Antibody Fv design against an STY4528 family replication protein

The binder covers a largely helical face of the STY4528 family pathogenicity island replication protein from Enterobacteriaceae, along with neighbouring loops and strands. All structures and mutational effects described here are computed predictions, assessed at the interface, and none is measured.

Target, possibly a single domain: MKSDDRLLFLSNPQQSVPKRLLLARNLSPREKFTWQLLRLHACDDGSGVFPSYNELQGWLSDQPESEKASRSTVSNALMMLRITRWLSLCQRLRDEQSGRITGNLYALHDAPLTHADACRMDS

Starting Fv: VH: EVQLVESGGGLIQPGGSLRLSCAASGLTFDDYLMSWVRQAPGKGLEWVSVIYKYGTIYYADSVKGRFTISRDNSKNTLYLQMNSLRAEDTAVYYCARFTIDESSWGQGTLVTVSS VL: DIQMTQSPSSLSASVGDRVTITCQASQDIGFLLNWYQQKPGKAPKLLIYDADDLQTGVPSRFSGSGSGTDFTFTISSLQPEDIATYYCQQFDPNGITFGQGTRLEIK

Backbone model:
């Protein structure tokens, strides 16, 4: 994850966890919890800030007062959410002055979506 | 340092069976997506199977019903049971660990299926 | 299943040339596309992930671009050590798919 990554949630702003996520057979409990951590930070206007690896490592720890989860634990959870279509990379964000990519825009979903549907912000 | 070491390859007749093992060191299996990928001599890479931490498994259509992937987390070992082997299964078999931005591969073990 | 089609299947170029390899997915896969280098007798090595992110330690002459279904891998100035076969690779919910590969040779 890049430091300027952003996180969208375009679905219903209620904070209920989707039943389809909780009952999914292709995600572990840790990956389902990672979805919920991302939901806390996502905004419907794209202003949500994607949590850093350090933050996610802390929140995904089995002993959060004394230990952090490994970087690979976070990477695996995010990979699984992307592979299963619960999270999508939608756009590279660019610095207006240099034109360099400074971060990414991700969309978090309340159901698995195709990539074409996942990133549709203007219908 | 992450190391993956495959073993169990060899020469087998068509219709035979063979079990491949992949021993991992420098990592804990239980947090990774593990896979078998094969490469026939002179050909491209072909994904064979994947196992998730909690037991969800997918197979390539070419091996469904004949191959079984499994994992023993206490031994940090991935297995591929290959049954009803055919000549087209002749390949170097790699054990691999994937994330979106990392991959680790063994050096492969050769399986030759020939009369 | 998602199919990945690479072009060309083989390519000859001179040292210093710009080399371009393309990969086309049968469905929109967003940015979830990796590029691998494989030298004879060796396991594949990841060069580029997420279509255009360069892996640590990979020379800057390698780059990737694209999103959706059409992806491009570029070597800006070919070096002798770049002789290899190159593969694109994607993840989908049911597995992993590689392109057929592009064998790169020096003229």
């Amino acid at each position: 994850m890049k430091s300027d990554d952003r996180l969208l949630f375009l679905s219903n702003p209620q904070q209920s966890v989707p039943k389809r996520l909780l009952l999914a057979r292709n995600l572990s409990p840790r990956e389902k919890f990672t979805w919920q951590l991302l939901r806390l930070h996502a905004c419907d206007d794209g202003s949500g800030v994607f949590p850093s690896y350090n933050e996610l490592q802390g929140w995904l720890s089995d002993q959060p007062e004394s230990e952090k989860a490994s970087r690979s634990t976070v990477s695996n959870a995010l990979m699984m959410l992307r592979i299963t279509r619960w999270l999508s990379l939608c756009q590279r964000l660019r610095d207006e002055q240099s034109g360099r990519i400074t971060g990414n825009l991700y969309a978090l979903h309340d159901a698995p979506l195709t990539h074409a549907d996942a990133c549709r912000m203007d219908s | 340092e992450v190391q993956l070491v495959e073993s169990g390859g060899g020469l087998i007749q068509p219709g035979g069976s063979l079990r491949l093992s992949c021993a991992a060191s420098g990592l804990t299996f239980d947090d990774y997506l593990m896979s078998w990928v094969r490469q026939a001599p002179g050909k491209g890479l072909e994904w064979v199977s994947v196992i998730y931490k909690y037991g969800t498994i997918y197979y390539a259509d070419s091996v469904k019903g004949r191959f079984t992937i499994s994992r023993d987390n206490s031994k940090n070992t991935l297995y591929l049971q290959m049954n009803s082997l055919r000549a087209e299964d002749t390949a170097v078999y790699y054990c691999a660990r994937f994330t979106i931005d990392e991959s680790s591969w063994g050096q492969g073990t050769l399986v030759t299926v020939s009369s | 299943d998602i199919q990945m089609t690479q072009s060309p299947s083989s390519l000859s170029a001179s040292v210093g040339d710009r080399v371009t390899i393309t990969c086309q997915a049968s469905q929109d896969i967003g940015f979830l596309l990796n590029w691998y280098q494989q030298k004879p007798g060796k396991a594949p090595k990841l060069l580029i992930y997420d279509a255009d992110d360069l892996q640590t330690g990979v020379p800057s002459r390698f780059s990737g671009s694209g999103s959706g279904t059409d992806f491009t891998f570029t070597i800006s100035s070919l070096q002798p050590e770049d002789i290899a076969t190159y593969y694109c690779q994607q993840f989908d919910p049911n597995g992993i798919t590689f392109g057929q590969g592009t064998r790169l040779e020096i003229k």

Numbering is sequential along each chain. Binder residues carry VH or VL, and unlabelled residues belong to the target. Each step is compared with the parent, the best design so far.

Step 1 introduces VH K53N/T56A in CDR-H2, where the lysine has no lasting contact and the threonine hydrogen-bonds to the R25 backbone. The pair is predicted to boost binding and becomes the parent. VH N53 hydrogen-bonds to E31, the R25 bond disappears, and bonds form to T73 and S75 elsewhere. A short, neutral amide may suit this site near R30, though neither mutation is tested alone.

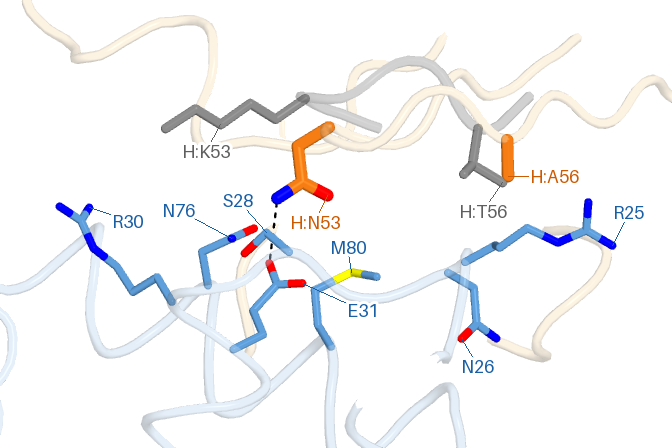
VH K53N/T56A near R25, R30 and E31, with old side chains gray, new ones orange and target residues blue. These views use one predicted model apiece and draw its polar contacts as dashes; only those that persist from model to model count as bonds in the text.

Step 2, VH Y54T/D101Q, replaces a tyrosine lying against L27, S28 and P29 and an aspartate bonded to R71 and S75. Predicted binding is essentially unchanged, and the parent stays. VH T54 hydrogen-bonds to the R25 backbone, while VH Q101 disengages from the target. A gain at one site may offset a loss at the other.

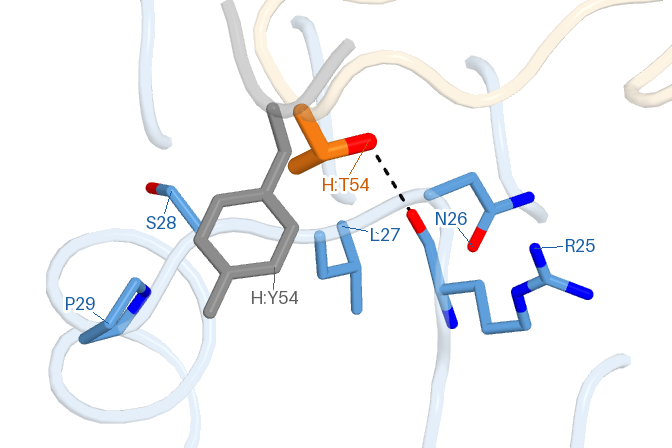
VH Y54T beside the target segment from R25 to P29.

In step 3, VH Y52W/N53R alters a ring touching M80 and I83 and the amide bonded to E31. The variant underperforms in silico and is dropped. VH W52 additionally reaches N26 and T84, but VH R53 only grazes S28, and the salt bridge from VH D31 to R30 breaks. The extra bulk and positive charge may disturb the polar contacts here.

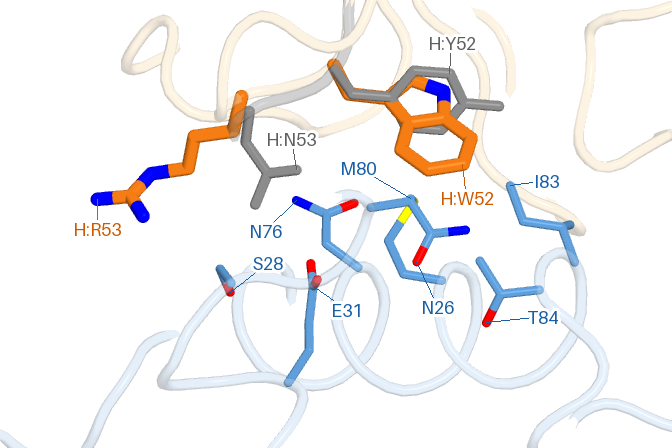
VH Y52W/N53R with S28, E31, M80 and I83.

Step 4 combines VH L33F, at a leucine touching M79, with VL F31K, at a ring resting on L89, Q91 and R92. The result is a predicted loss, so the parent stands. VH F33 contacts M80 and I83, and VH I100 loses its backbone-to-backbone bond with S75. VL K31 retains only L89 and sits near R92, where charge repulsion may contribute.

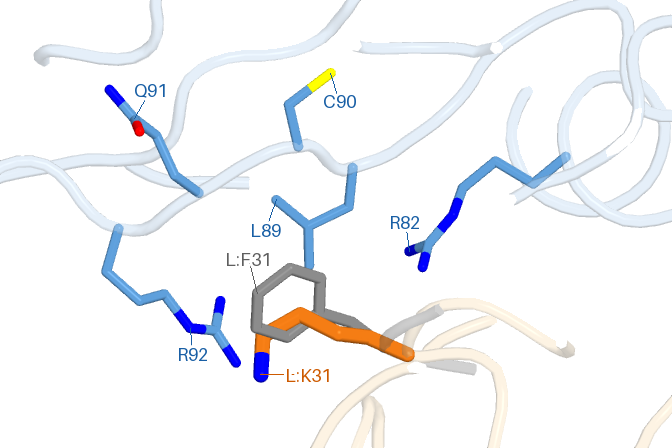
VL F31K beside L89, Q91 and R92.

Step 5, VL F31K/D52N, changes the same ring along with an aspartate that forms a salt bridge to R92. Predicted binding is weaker, and the pair is discarded. VL N52 keeps only a hydrogen bond to R92, and VL D50 loses its backbone bond to that arginine. Both losses involving VL K31 suggest that this strand prefers an aromatic partner, although neither isolates the mutation.

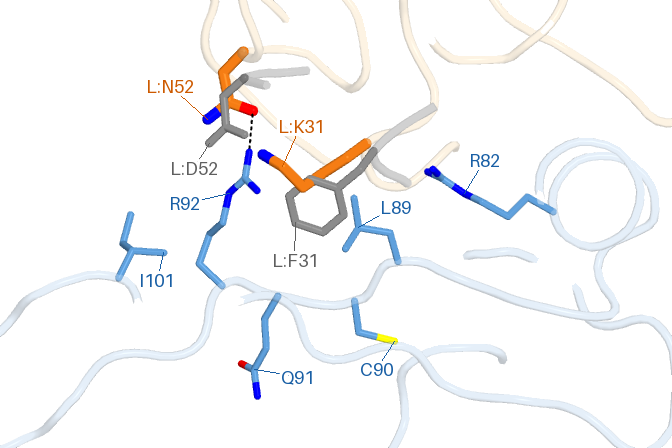
VL F31K/D52N facing L89, Q91 and R92.

Step 6 makes VH N53K/I100T, replacing the partner of E31 and a CDR-H3 isoleucine that contacts S75, M79 and R82. The pair is predicted to diminish binding and is not kept. VH K53 touches S28 instead of E31, while VH T100 hydrogen-bonds to the S75 and M79 backbones but leaves R82. The new polar bonds probably do not compensate for the lost nonpolar contact and E31 bond.

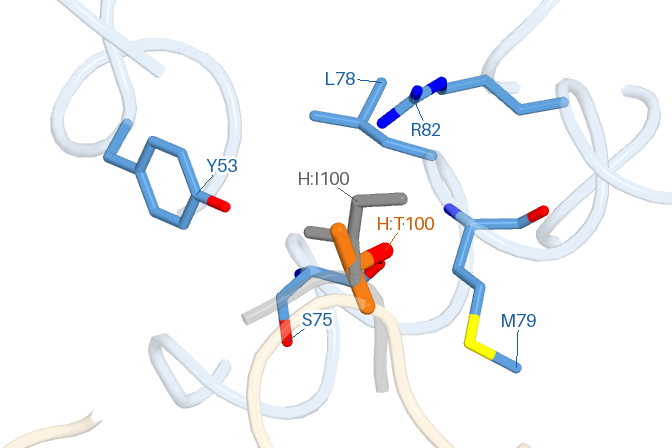
VH I100T with S75, M79 and R82.

Step 7 pairs VH I100W, at that same isoleucine, with VL L32D, at a leucine lying against R82 and I83. This design outperforms the parent in silico and replaces it. VH W100 keeps the backbone bonds to S75 and extends to M1, F50, L78 and Y106, while VL D32 forms a salt bridge with R82. Filling a hydrophobic pocket and pairing the adjacent charge both plausibly help, but their shares cannot be separated.

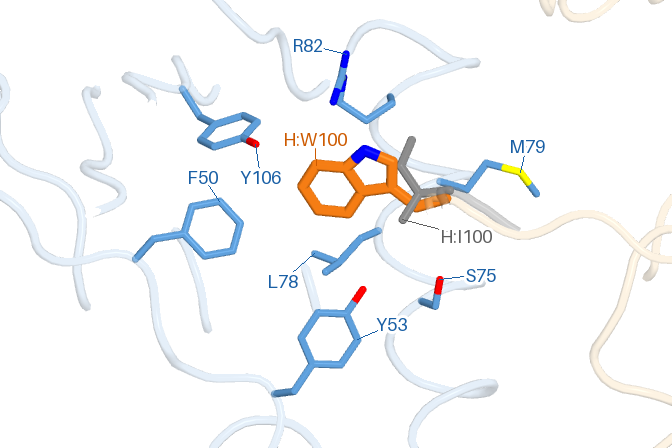
VH I100W among F50, L78, M79, R82 and Y106.

Step 8 combines VH E102Y with VL G30S. The glutamate forms a salt bridge with R71 and a hydrogen bond with S72, and the glycine just brushes H115. A large predicted loss follows, leaving the parent in place. VH Y102 makes only glancing contact with S72 and S75, while VL S30 rests against H115. Loss of the acidic partner for R71 is the likeliest cause, though a cost of replacing glycine cannot be excluded.

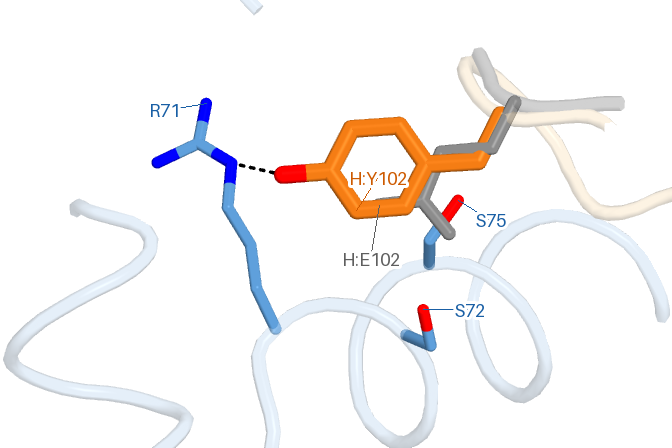
VH E102Y near R71, S72 and S75.

Step 9, VH D31Q, changes a CDR-H1 residue whose backbone hydrogen-bonds to N76. The variant performs comparably in silico and is not adopted. The glutamine preserves that bond and adds one to T73. The aspartate has no salt bridge to R30 in this parent, which may explain why its charge is dispensable.

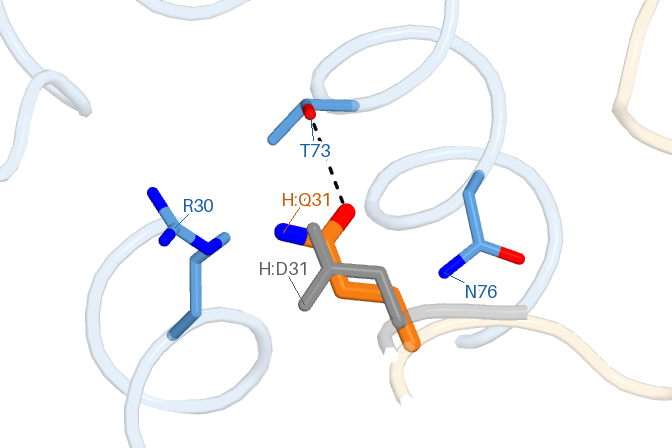
VH D31Q with R30, T73 and N76.

Step 10 joins VH Y54L, at a ring now touching N26 and M80, with VL D50L, at an aspartate that pairs with R82 and contacts L89 and R92. Predicted binding holds level, and the parent is retained. VH L54 lies along N26, L27 and S28. VL L50 trades the salt bridge for nonpolar contact with R82, perhaps tolerably because VL D32 can still balance that charge.

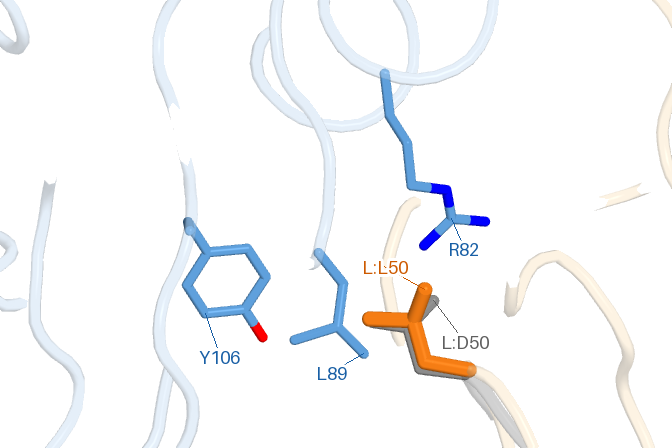
VL D50L with R82, L89 and Y106.

In step 11, VL A51P replaces an alanine in marginal contact with R92. There is no clear predicted change, so the alanine stays. The proline is equally peripheral. VH D31 regains its salt bridge to R30 while VL D53 loses its own to R92, shifts that may cancel.

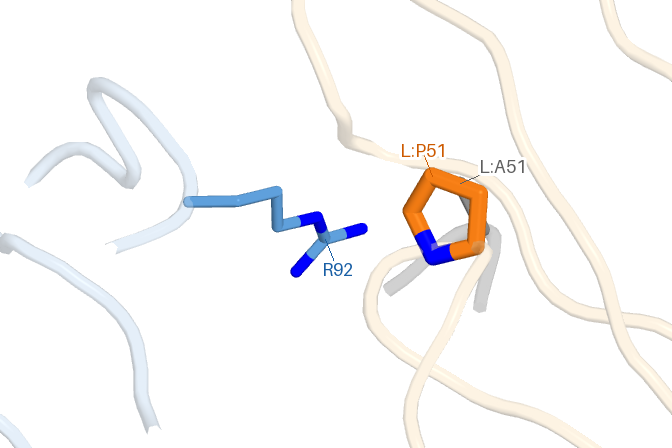
VL A51P next to R92.

Step 12, VH Y54S, changes the tyrosine touching N26 and M80 on its own. The mutation yields a predicted gain and is carried forward. The serine hydrogen-bonds to the N26 backbone and touches L27, and VH D31 re-engages R30 and T73. A small hydroxyl side chain may let CDR-H2 settle against this loop. Threonine also bonds to the loop backbone in step 2, where VH D101Q could mask a benefit.

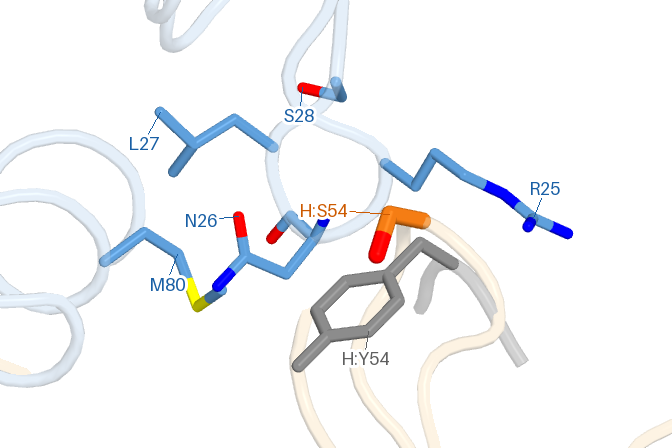
VH Y54S alongside N26, L27 and M80.

Step 13, VH Y32D/Y58H, replaces two tyrosines. The first lies across S72, T73 and N76 and hydrogen-bonds to T73, while the second scarcely reaches N26. Predicted binding is much weaker, and the variant is set aside. VH D32 only skims N76, VH H58 makes no persistent contact, and neighbouring VH D31 loses T73. Removing the ring from the helix probably accounts for most of the loss.

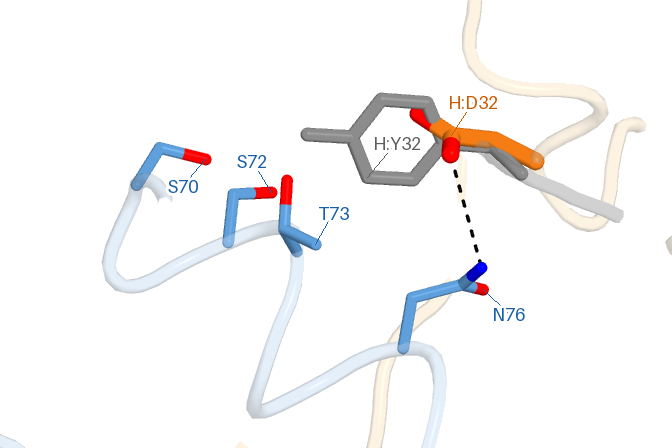
VH Y32D opposite S72, T73 and N76.

Step 14 makes VH L33F/D101N. The leucine touches M80 and bonds to N76 through its backbone, and the aspartate engages Y53, R71 and S75. The pair underperforms in silico and is not retained. VH F33 spreads over M79, M80 and I83 but loses the N76 bond, and VH N101 keeps only faint contact with S75. Phenylalanine also accompanies a loss in step 4, whereas removing this aspartate is tolerated in step 2, so crowding by the ring may contribute.

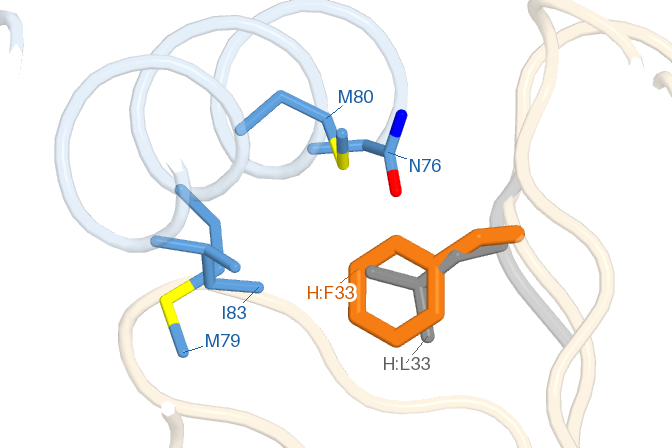
VH L33F with N76, M79, M80 and I83.

The best design comes from step 12 and carries VH K53N/Y54S/T56A/I100W and VL L32D. It far outperforms the starting Fv in silico, and its interface is predicted with confidence.

Final Fv: VH: EVQLVESGGGLIQPGGSLRLSCAASGLTFDDYLMSWVRQAPGKGLEWVSVIYNSGAIYYADSVKGRFTISRDNSKNTLYLQMNSLRAEDTAVYYCARFTWDESSWGQGTLVTVSS VL: DIQMTQSPSSLSASVGDRVTITCQASQDIGFDLNWYQQKPGKAPKLLIYDADDLQTGVPSRFSGSGSGTDFTFTISSLQPEDIATYYCQQFDPNGITFGQGTRLEIK

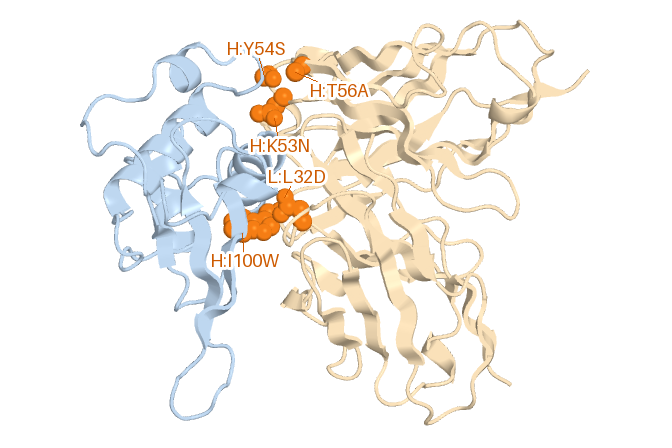
The final complex, with the target pale blue, the binder pale orange and side chains that differ from the start as orange spheres.

The predictions favor a large aromatic at VH 100, set among F50, L78, M79 and Y106 with its backbone bonded to S75. They also favor keeping the rings of VH Y32 on the helix around T73 and VL F31 on the strand from L89 to R92. Acidic side chains suit the surrounding arginines, with VH E102 facing R71, VL D32 facing R82 and R85, and VL D52 facing R92. The charges at VH 31, VH 101 and VL 50 appear more negotiable. Near N26 and E31, the preference is for small, neutral polar residues, namely VH N53 and S54.

The predictions argue against basic residues at VH 53 or VL 31, phenylalanine at VH 33, a small polar residue at VH 100, and especially the loss of VH Y32 or VH E102. Because these cautions come from paired mutations, each assignment to a single position remains an inference.